The target is a TonB C-terminal domain-containing protein from Burkholderiales.

Target sequence: MPSAGPASTAPATDGSTAPAAAAPPARIDLPSASAAYLSNPPPPYPPLSRRLGEQGKVVVRVRIEADGTASAAEVRTSSGFERLDQAALQTVLRWKYVPGKRNGVPEAMWYLIPIQFVLE

Starting binder: SFAEELRALFEQLIRGGRYSKREVMREFQKFFNERAAGMSPAEQDKAEEEFQEILIELFFKYGFFFEDEQ

Computed backbone of the complex, before any changes:
Amino acid sequence: MPSAGPASTAPATDGSTAPAAAAPPARIDLPSASAAYLSNPPPPYPPLSRRLGEQGKVVVRVRIEADGTASAAEVRTSSGFERLDQAALQTVLRWKYVPGKRNGVPEAMWYLIPIQFVLE
Amino acid sequence: SFAEELRALFEQLIRGGRYSKREVMREFQKFFNERAAGMSPAEQDKAEEEFQEILIELFFKYGFFFEDEQ
Repeated sequence: MPSAGPASTAPATDGSTAPAAAAPPARIDLPSASAAYLSNPPPPYPPLSRRLGEQGKVVVRVRIEADGTASAAEVRTSSGFERLDQAALQTVLRWKYVPGKRNGVPEAMWYLIPIQFVLE
Repeated sequence: SFAEELRALFEQLIRGGRYSKREVMREFQKFFNERAAGMSPAEQDKAEEEFQEILIELFFKYGFFFEDEQ
């Protein structure tokens, strides 16, 4: 097999750049919002929500483009308080992301982001 | 099951406090891709959503935030 180092690439193939014939399921890397170099600040706690004691967990579904920007966001699971949900939505739309990748190639993907609002 | 294995992997990685969130996510993505190999695109989409839901469950249980430290 050593003589066939590129045989796994089927060098008997015309050395063509990956004819799609080898489409085993792609290696998928999910997007990320948490890399330290992104400097994504948490959503600000809405002052009225803090005063009213509103807390909760919200899951936001975000469309992360191949360039690492968010193009859409929607609430997947509400915190129970619209004000908290909106703060989360507005924030995640401003964040920067490591884009999702398919076989190392950036690709637009949906990503679920949990955000928790708790009072000390 | 997939969910049980993933929970066990997560607790193993984080219980000792030895791994950063980034390292945990790297191991999780590796686990997902090993299991997703051979799935059809439709099966991968479903598995991807389930994987993310389990990550969210674990994230809330152990208090991981979107801004991770080292």

All structures and binding effects here are model predictions, not experimental measurements.

## Q52R

Binder Gln52, in helix 3, has no assignable contacts because the starting design has no reliable pose on the target. With Q52R, predicted binding is down against the start, which remains the running best. The variant is also unplaced, so contacts cannot explain the drop.

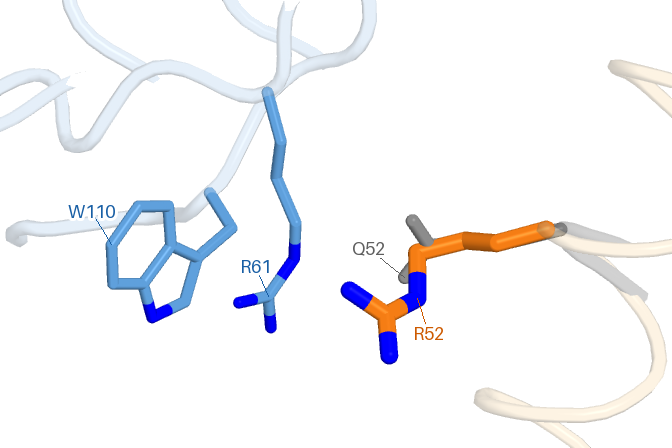
Q52R near target Arg61 and Trp110, with the old side chain gray, the new one orange and target residues blue. Here and below, any dashes link polar atoms that lie close in one sampled model; only those that persist from model to model count as bonds in the text.

## F66W

Binder Phe66 sits in the C-terminal loop, without known partners. The F66W variant matches the running best in predicted affinity and is not kept. The larger ring lies against target Ala33, Ser34 and Trp95, to no evident benefit.

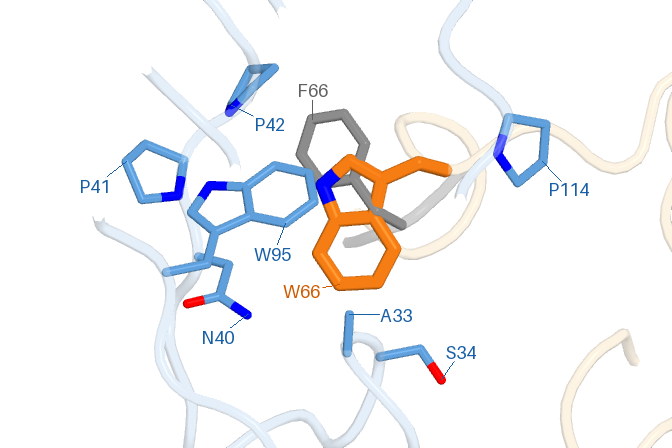
F66W with target residues including Ala33, Ser34 and Trp95.

## Q44S and F66L

This variant shrinks binder Gln44 in helix 3 and Phe66 in the loop, neither with established contacts. Predicted affinity is similar to that of the running best, which stays. The binder still has no dependable placement.

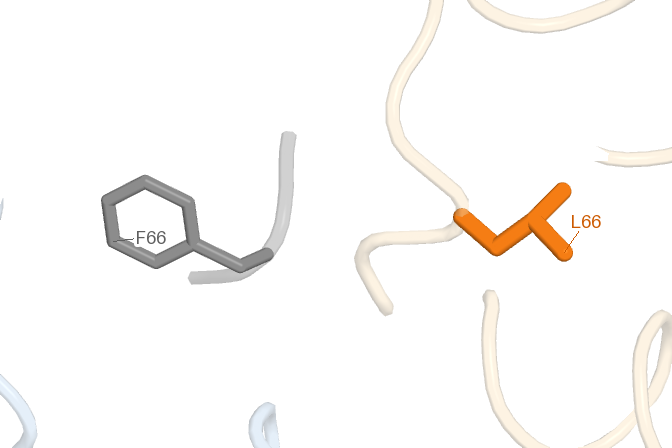
F66L, with no target residue near enough to draw.

## Q44L

Introducing Q44L, a hydrophobic replacement for the binder's still unplaced Gln44, keeps predicted affinity level, and it is not adopted. Leucine reaches target Ile28, but that contact apparently adds little.

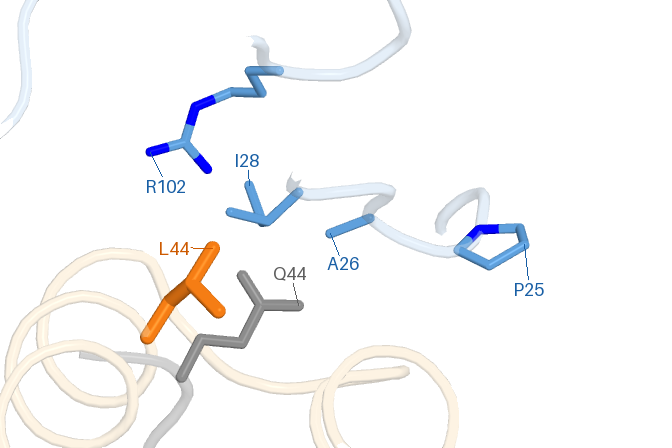
Q44L beside target Pro25, Ala26, Ile28 and Arg102.

## E67R

E67R reverses the charge of binder Glu67, a loop residue with no known partner. It is predicted to be neutral for binding and is set aside. The pose remains uncertain.

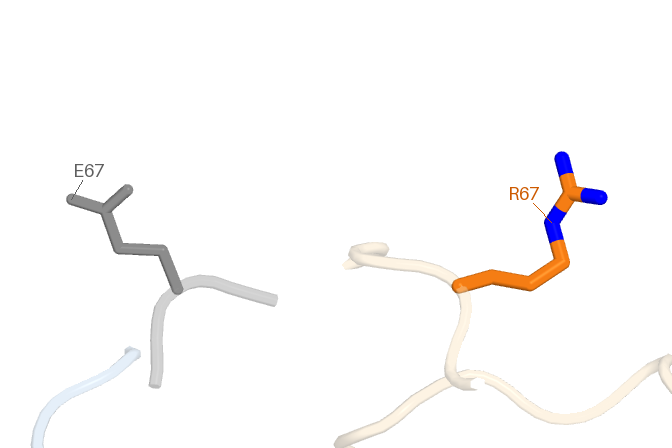
E67R, with no target residue in drawing range.

## Q44F

Q44F puts an aromatic ring in place of binder Gln44, whose contacts remain undefined. Predicted binding is flat against the running best, which stands. Like serine and leucine, phenylalanine makes no clear difference here in this poorly docked binder.

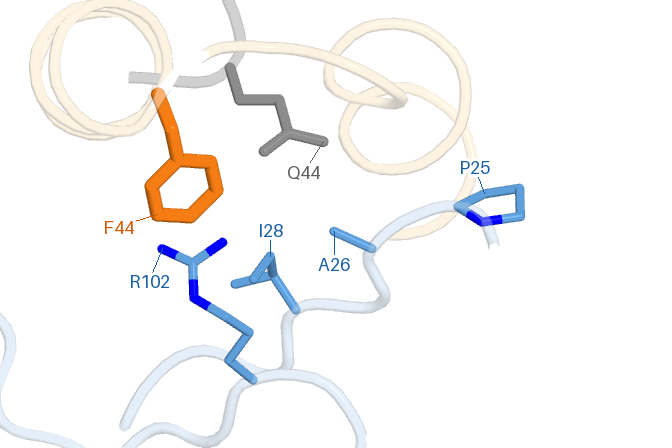
Q44F near target Pro25, Ala26, Ile28 and Arg102.

## A36I

Binder Ala36, in helix 2, has no assigned contacts. The A36I variant shows increased predicted affinity and becomes the running best. The binder now has a defined pose, with Ile36 against target Ile28. The larger, branched side chain probably supplies a hydrophobic anchor that alanine is too short to provide.

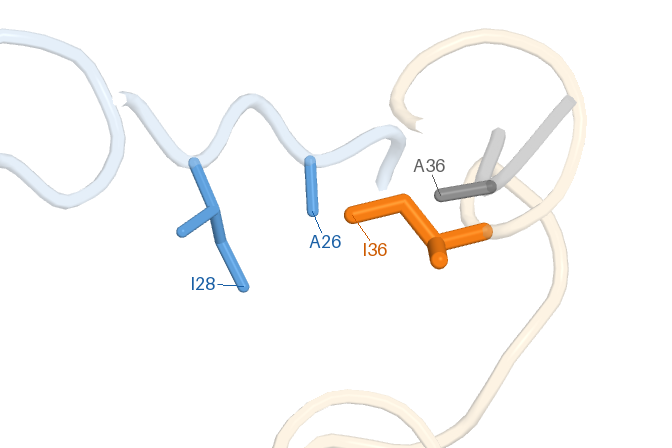
A36I beside target Ala26 and Ile28.

## F32Y and Q44D

Binder Phe32, in helix 2, rests on target Ile28, while Gln44 hydrogen-bonds to target Arg102. With F32Y and Q44D, predicted affinity is lower than for the running best, and both are dropped. The pose becomes uncertain. A hydroxyl may be unwelcome beside Ile28, or aspartate may be too short to replace glutamine, but the pair cannot be separated.

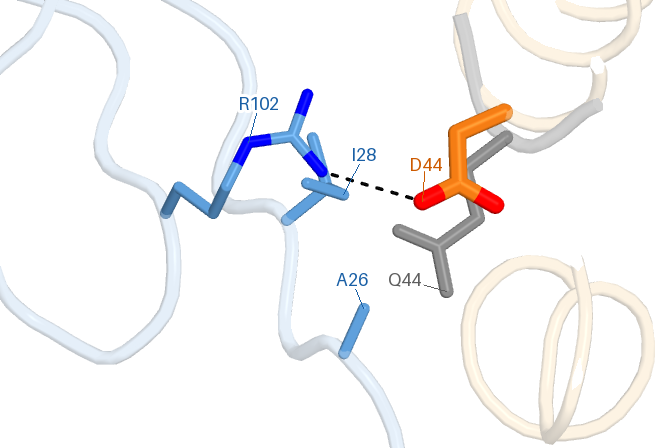
Q44D near target Ala26, Ile28 and Arg102.

## F32L and E53N

Binder Phe32 contacts target Ile28, and Glu53 in helix 3 forms a salt bridge with target Arg76. Introducing F32L and E53N leaves predicted affinity about the same, so the running best holds. Leu32 only grazes Ile28, Asn53 only brushes target Arg76 and Leu112, and binder Ile56 loses target Val59. The contacts do not explain why these losses cost so little.

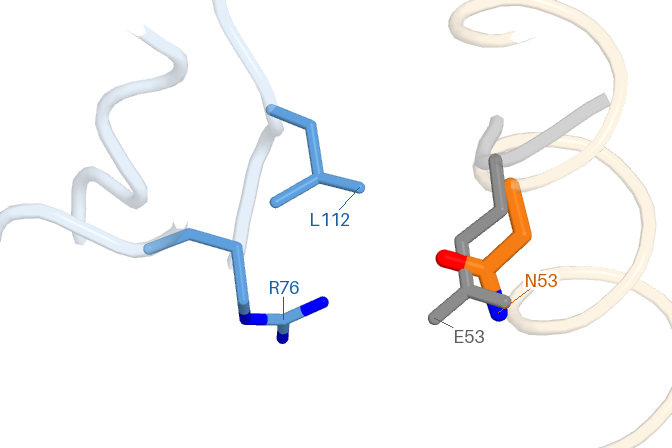
E53N with target Arg76 and Leu112.

## A37W and Q52L

Binder Ala37, in a loop, skims target Ala23 and Ala26. Binder Gln52 lies against target Leu30, Tyr111 and Leu112 and hydrogen-bonds to the backbone of Trp110 and Leu112. Together, A37W and Q52L are predicted to be detrimental and are discarded. No reliable pose remains. Leucine's side chain cannot form hydrogen bonds, a plausible cause, though the bulky tryptophan may contribute.

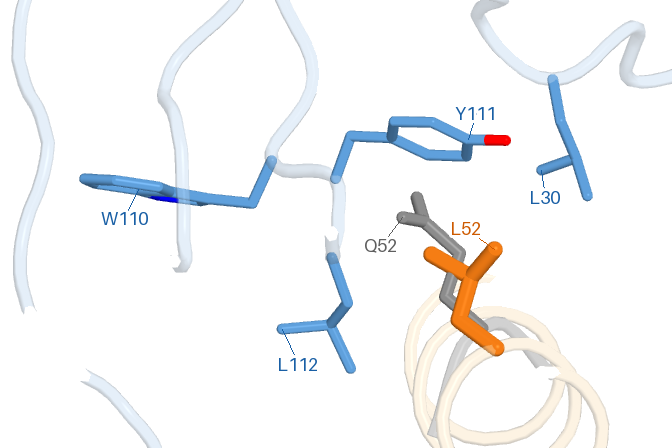
Q52L among target Leu30, Trp110, Tyr111 and Leu112.

## F51V and E53D

In the binder's helix 3, Phe51 touches target Leu30 and Glu53 pairs with target Arg76. With F51V and E53D, predicted binding is flat, and neither is carried forward. Both shorter residues keep their partners, probably because each retains its chemical character. The pose shifts, bringing binder Phe65 onto target Lys57 and taking Gln52 off Leu30.

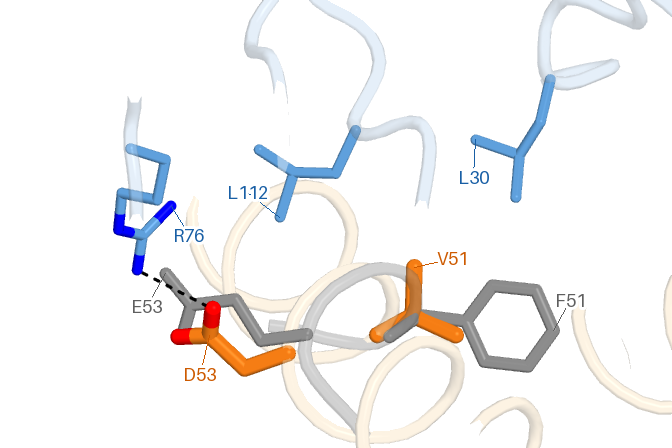
F51V and E53D with target Leu30, Arg76 and Leu112.

## I56F

Binder Ile56, in helix 3, nestles against target Val59, Leu112 and Pro114. The I56F variant has decreased predicted affinity and is not kept. Phenylalanine retains Val59 and Leu112 but loses Pro114, suggesting that a flat ring fits this hydrophobic patch less well than a compact, branched chain.

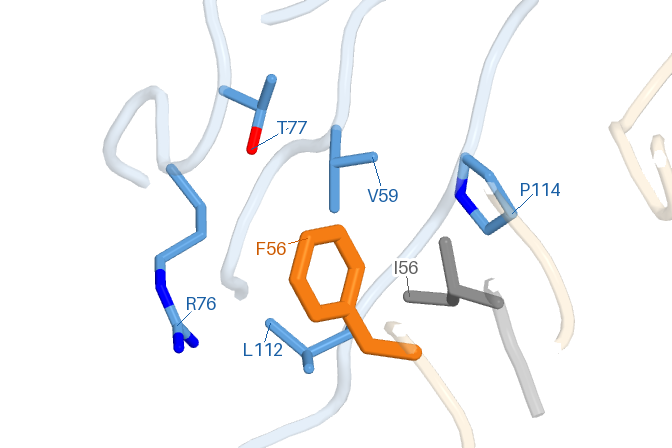
I56F with target residues including Val59, Leu112 and Pro114.

## N33F and E49D

Binder Asn33, in helix 2, lies against target Arg27 and hydrogen-bonds to the backbone of Ile28. Binder Glu49, in helix 3, has only marginal contact with target Arg76. With N33F and E49D, predicted affinity is lower, and the running best is unchanged. The variant cannot be placed reliably. Losing the asparagine's hydrogen bond is a likely cause, although E49D may share responsibility.

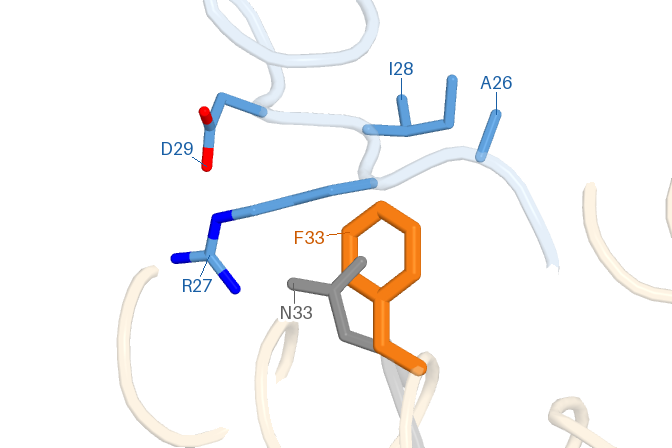
N33F beside target Ala26, Arg27, Ile28 and Asp29.

## F60H and Q70N

Binder Phe60, in helix 3, covers target Lys57, Val59 and Pro114, while the terminal Gln70 has no steady partner. Introducing F60H and Q70N raises predicted affinity, giving a new running best.

In a shifted pose, His60 meets target Thr77, and Asn70 touches target Glu120 and hydrogen-bonds to the backbone of Val118. Binder Arg22 gains target Ser34, and Phe65 gains Lys57 and Val59. Binder Gln52 loses Leu30, Tyr111 and its bond to the Leu112 backbone. Tethering the tail may help, but neither mutation is tested alone.

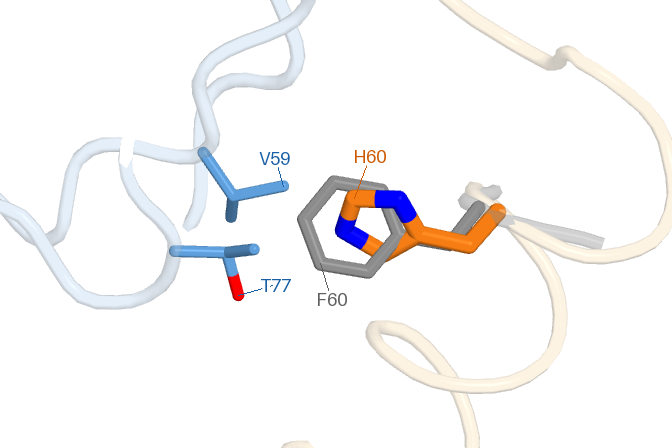
F60H near target Val59 and Thr77, with the old binder laid onto the new pose.

## Q29M and F59H

Binder Gln29, in helix 2, contacts target Asp29 and Leu30. Binder Phe59, in helix 3, contacts target Val59, Leu112 and Pro114. Q29M with F59H is predicted to be beneficial, and both join the running best.

Met29 keeps only Leu30, and His59 only Pro114. The pose moves again: binder Glu49 forms a salt bridge with target Arg76, and Gln52 regains Leu30 and Tyr111. The binder's Arg22, His60 and Phe65 leave target Ser34, Thr77 and Lys57, respectively. Methionine may suit the nonpolar Leu30, and the smaller histidine may let helix 3 settle, but the credit cannot be divided.

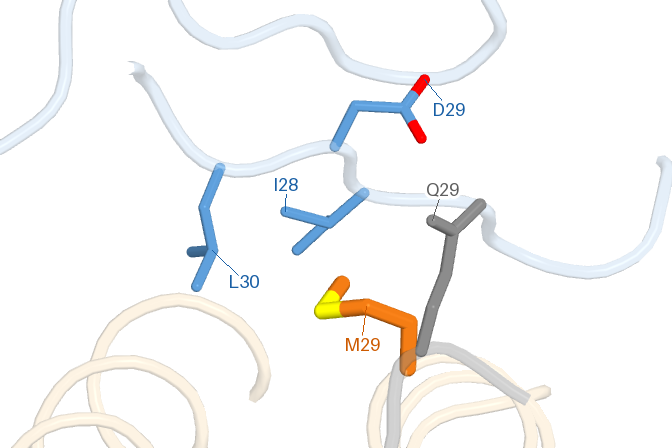
Q29M near target Ile28, Asp29 and Leu30, with the old binder laid onto the new pose.

## N33Y

Binder Asn33 still touches target Arg27 and bonds to the Ile28 backbone. With N33Y, predicted binding is sharply down, and asparagine stays. As with the phenylalanine variant, the pose becomes unreliable. This lone mutation suggests that a large ring cannot replace a small amide so close to the target's backbone.

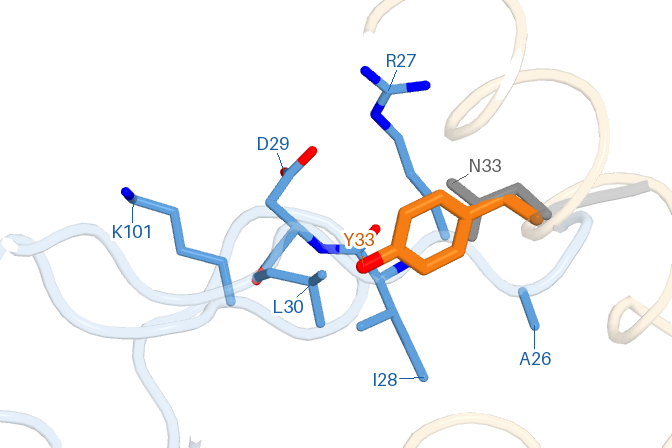
N33Y with target residues including Arg27, Ile28 and Asp29.

## F51W

Binder Phe51 rests on target Leu30. The F51W variant has greatly decreased predicted affinity and is dropped. It has no dependable pose. Since valine was tolerated earlier alongside E53D, the likely problem is too little room for tryptophan.

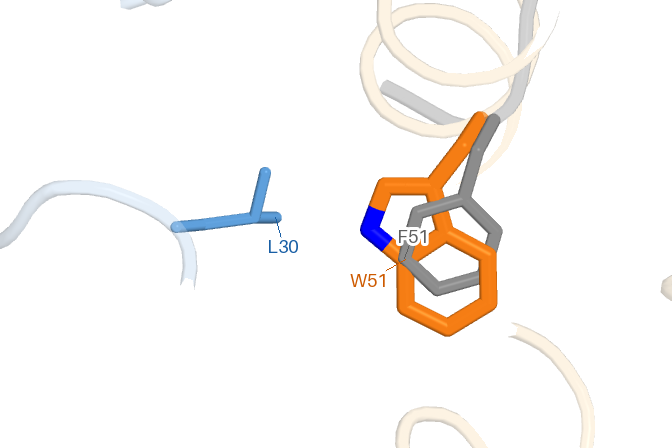
F51W beside target Leu30.

## Q44W and D45W

Both of these helix 3 binder residues engage target Arg102, Gln44 by a hydrogen bond and Asp45 by a salt bridge. With Q44W and D45W, predicted affinity is far lower, and neither is kept. The binder's placement becomes uncertain. Removing the arginine's polar partners and adding bulk could both matter, and the individual effects are unknown.

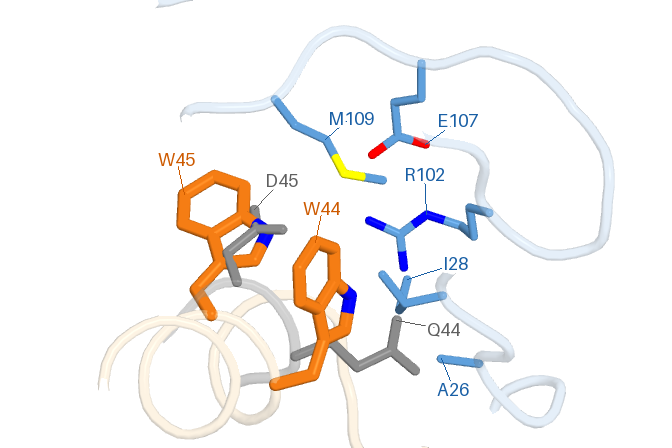
Q44W and D45W with target residues including Arg102, Glu107 and Met109.

## E48N

Binder Glu48, in helix 3, presses against target Leu30. Introducing E48N greatly raises predicted affinity, and the variant becomes the running best. Asn48 only lightly touches target Ile28, Leu30 and Met109, so new packing hardly explains the gain. More likely, a shorter, neutral residue avoids the cost of holding a charge against this hydrophobic surface.

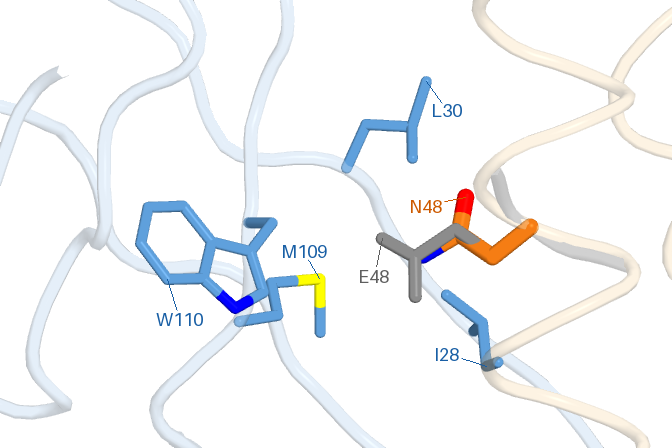
E48N among target Ile28, Leu30, Met109 and Trp110.

## The best design and what the target favors

The best design overall carries Q29M, A36I, E48N, F59H, F60H and Q70N. It is predicted to bind far better than the start, and its modelled interface is confident.

Final binder: SFAEELRALFEQLIRGGRYSKREVMREFMKFFNERIAGMSPAEQDKANEEFQEILIELHHKYGFFFEDEN

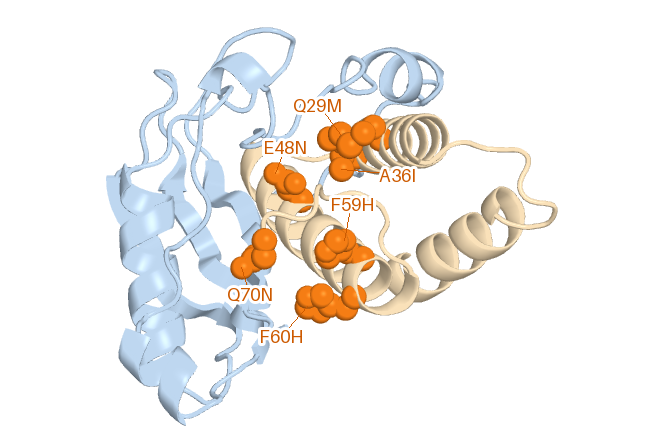
The final complex, with the target pale blue, the binder pale orange and mutated side chains as orange spheres.

The predictions favor hydrophobic cover for the target's Ala26–Leu30 loop: binder Ile36 and Phe32 on Ile28, and Met29 and Phe51 on Leu30. Nearby, position 48 does much better with neutral asparagine than with glutamate. Branched Ile56 suits the patch formed by target Val59, Leu112 and Pro114.

They also favor amides that reach the target's backbone, with binder Asn33 bonding to Ile28 and Gln52 to Trp110 and Leu112. Polar and acidic residues meet the target's arginines: Gln44 and Asp45 at Arg102, Glu49 at Arg61 and Arg76, and the apparently more replaceable Glu53 at Arg76. Asp45 also lies near the like charge of target Glu107.

Toward the binder's C-terminus, His59 and Phe66 rest on target Pro114, His60 on Lys57, and Asn70 bonds to the Gln116 backbone. These contacts vary with the pose and are less certain guides.

The predictions disfavor aromatic rings at binder positions 33 and 56, tryptophan at 51 or at 44 and 45 together, and probably replacing Gln52.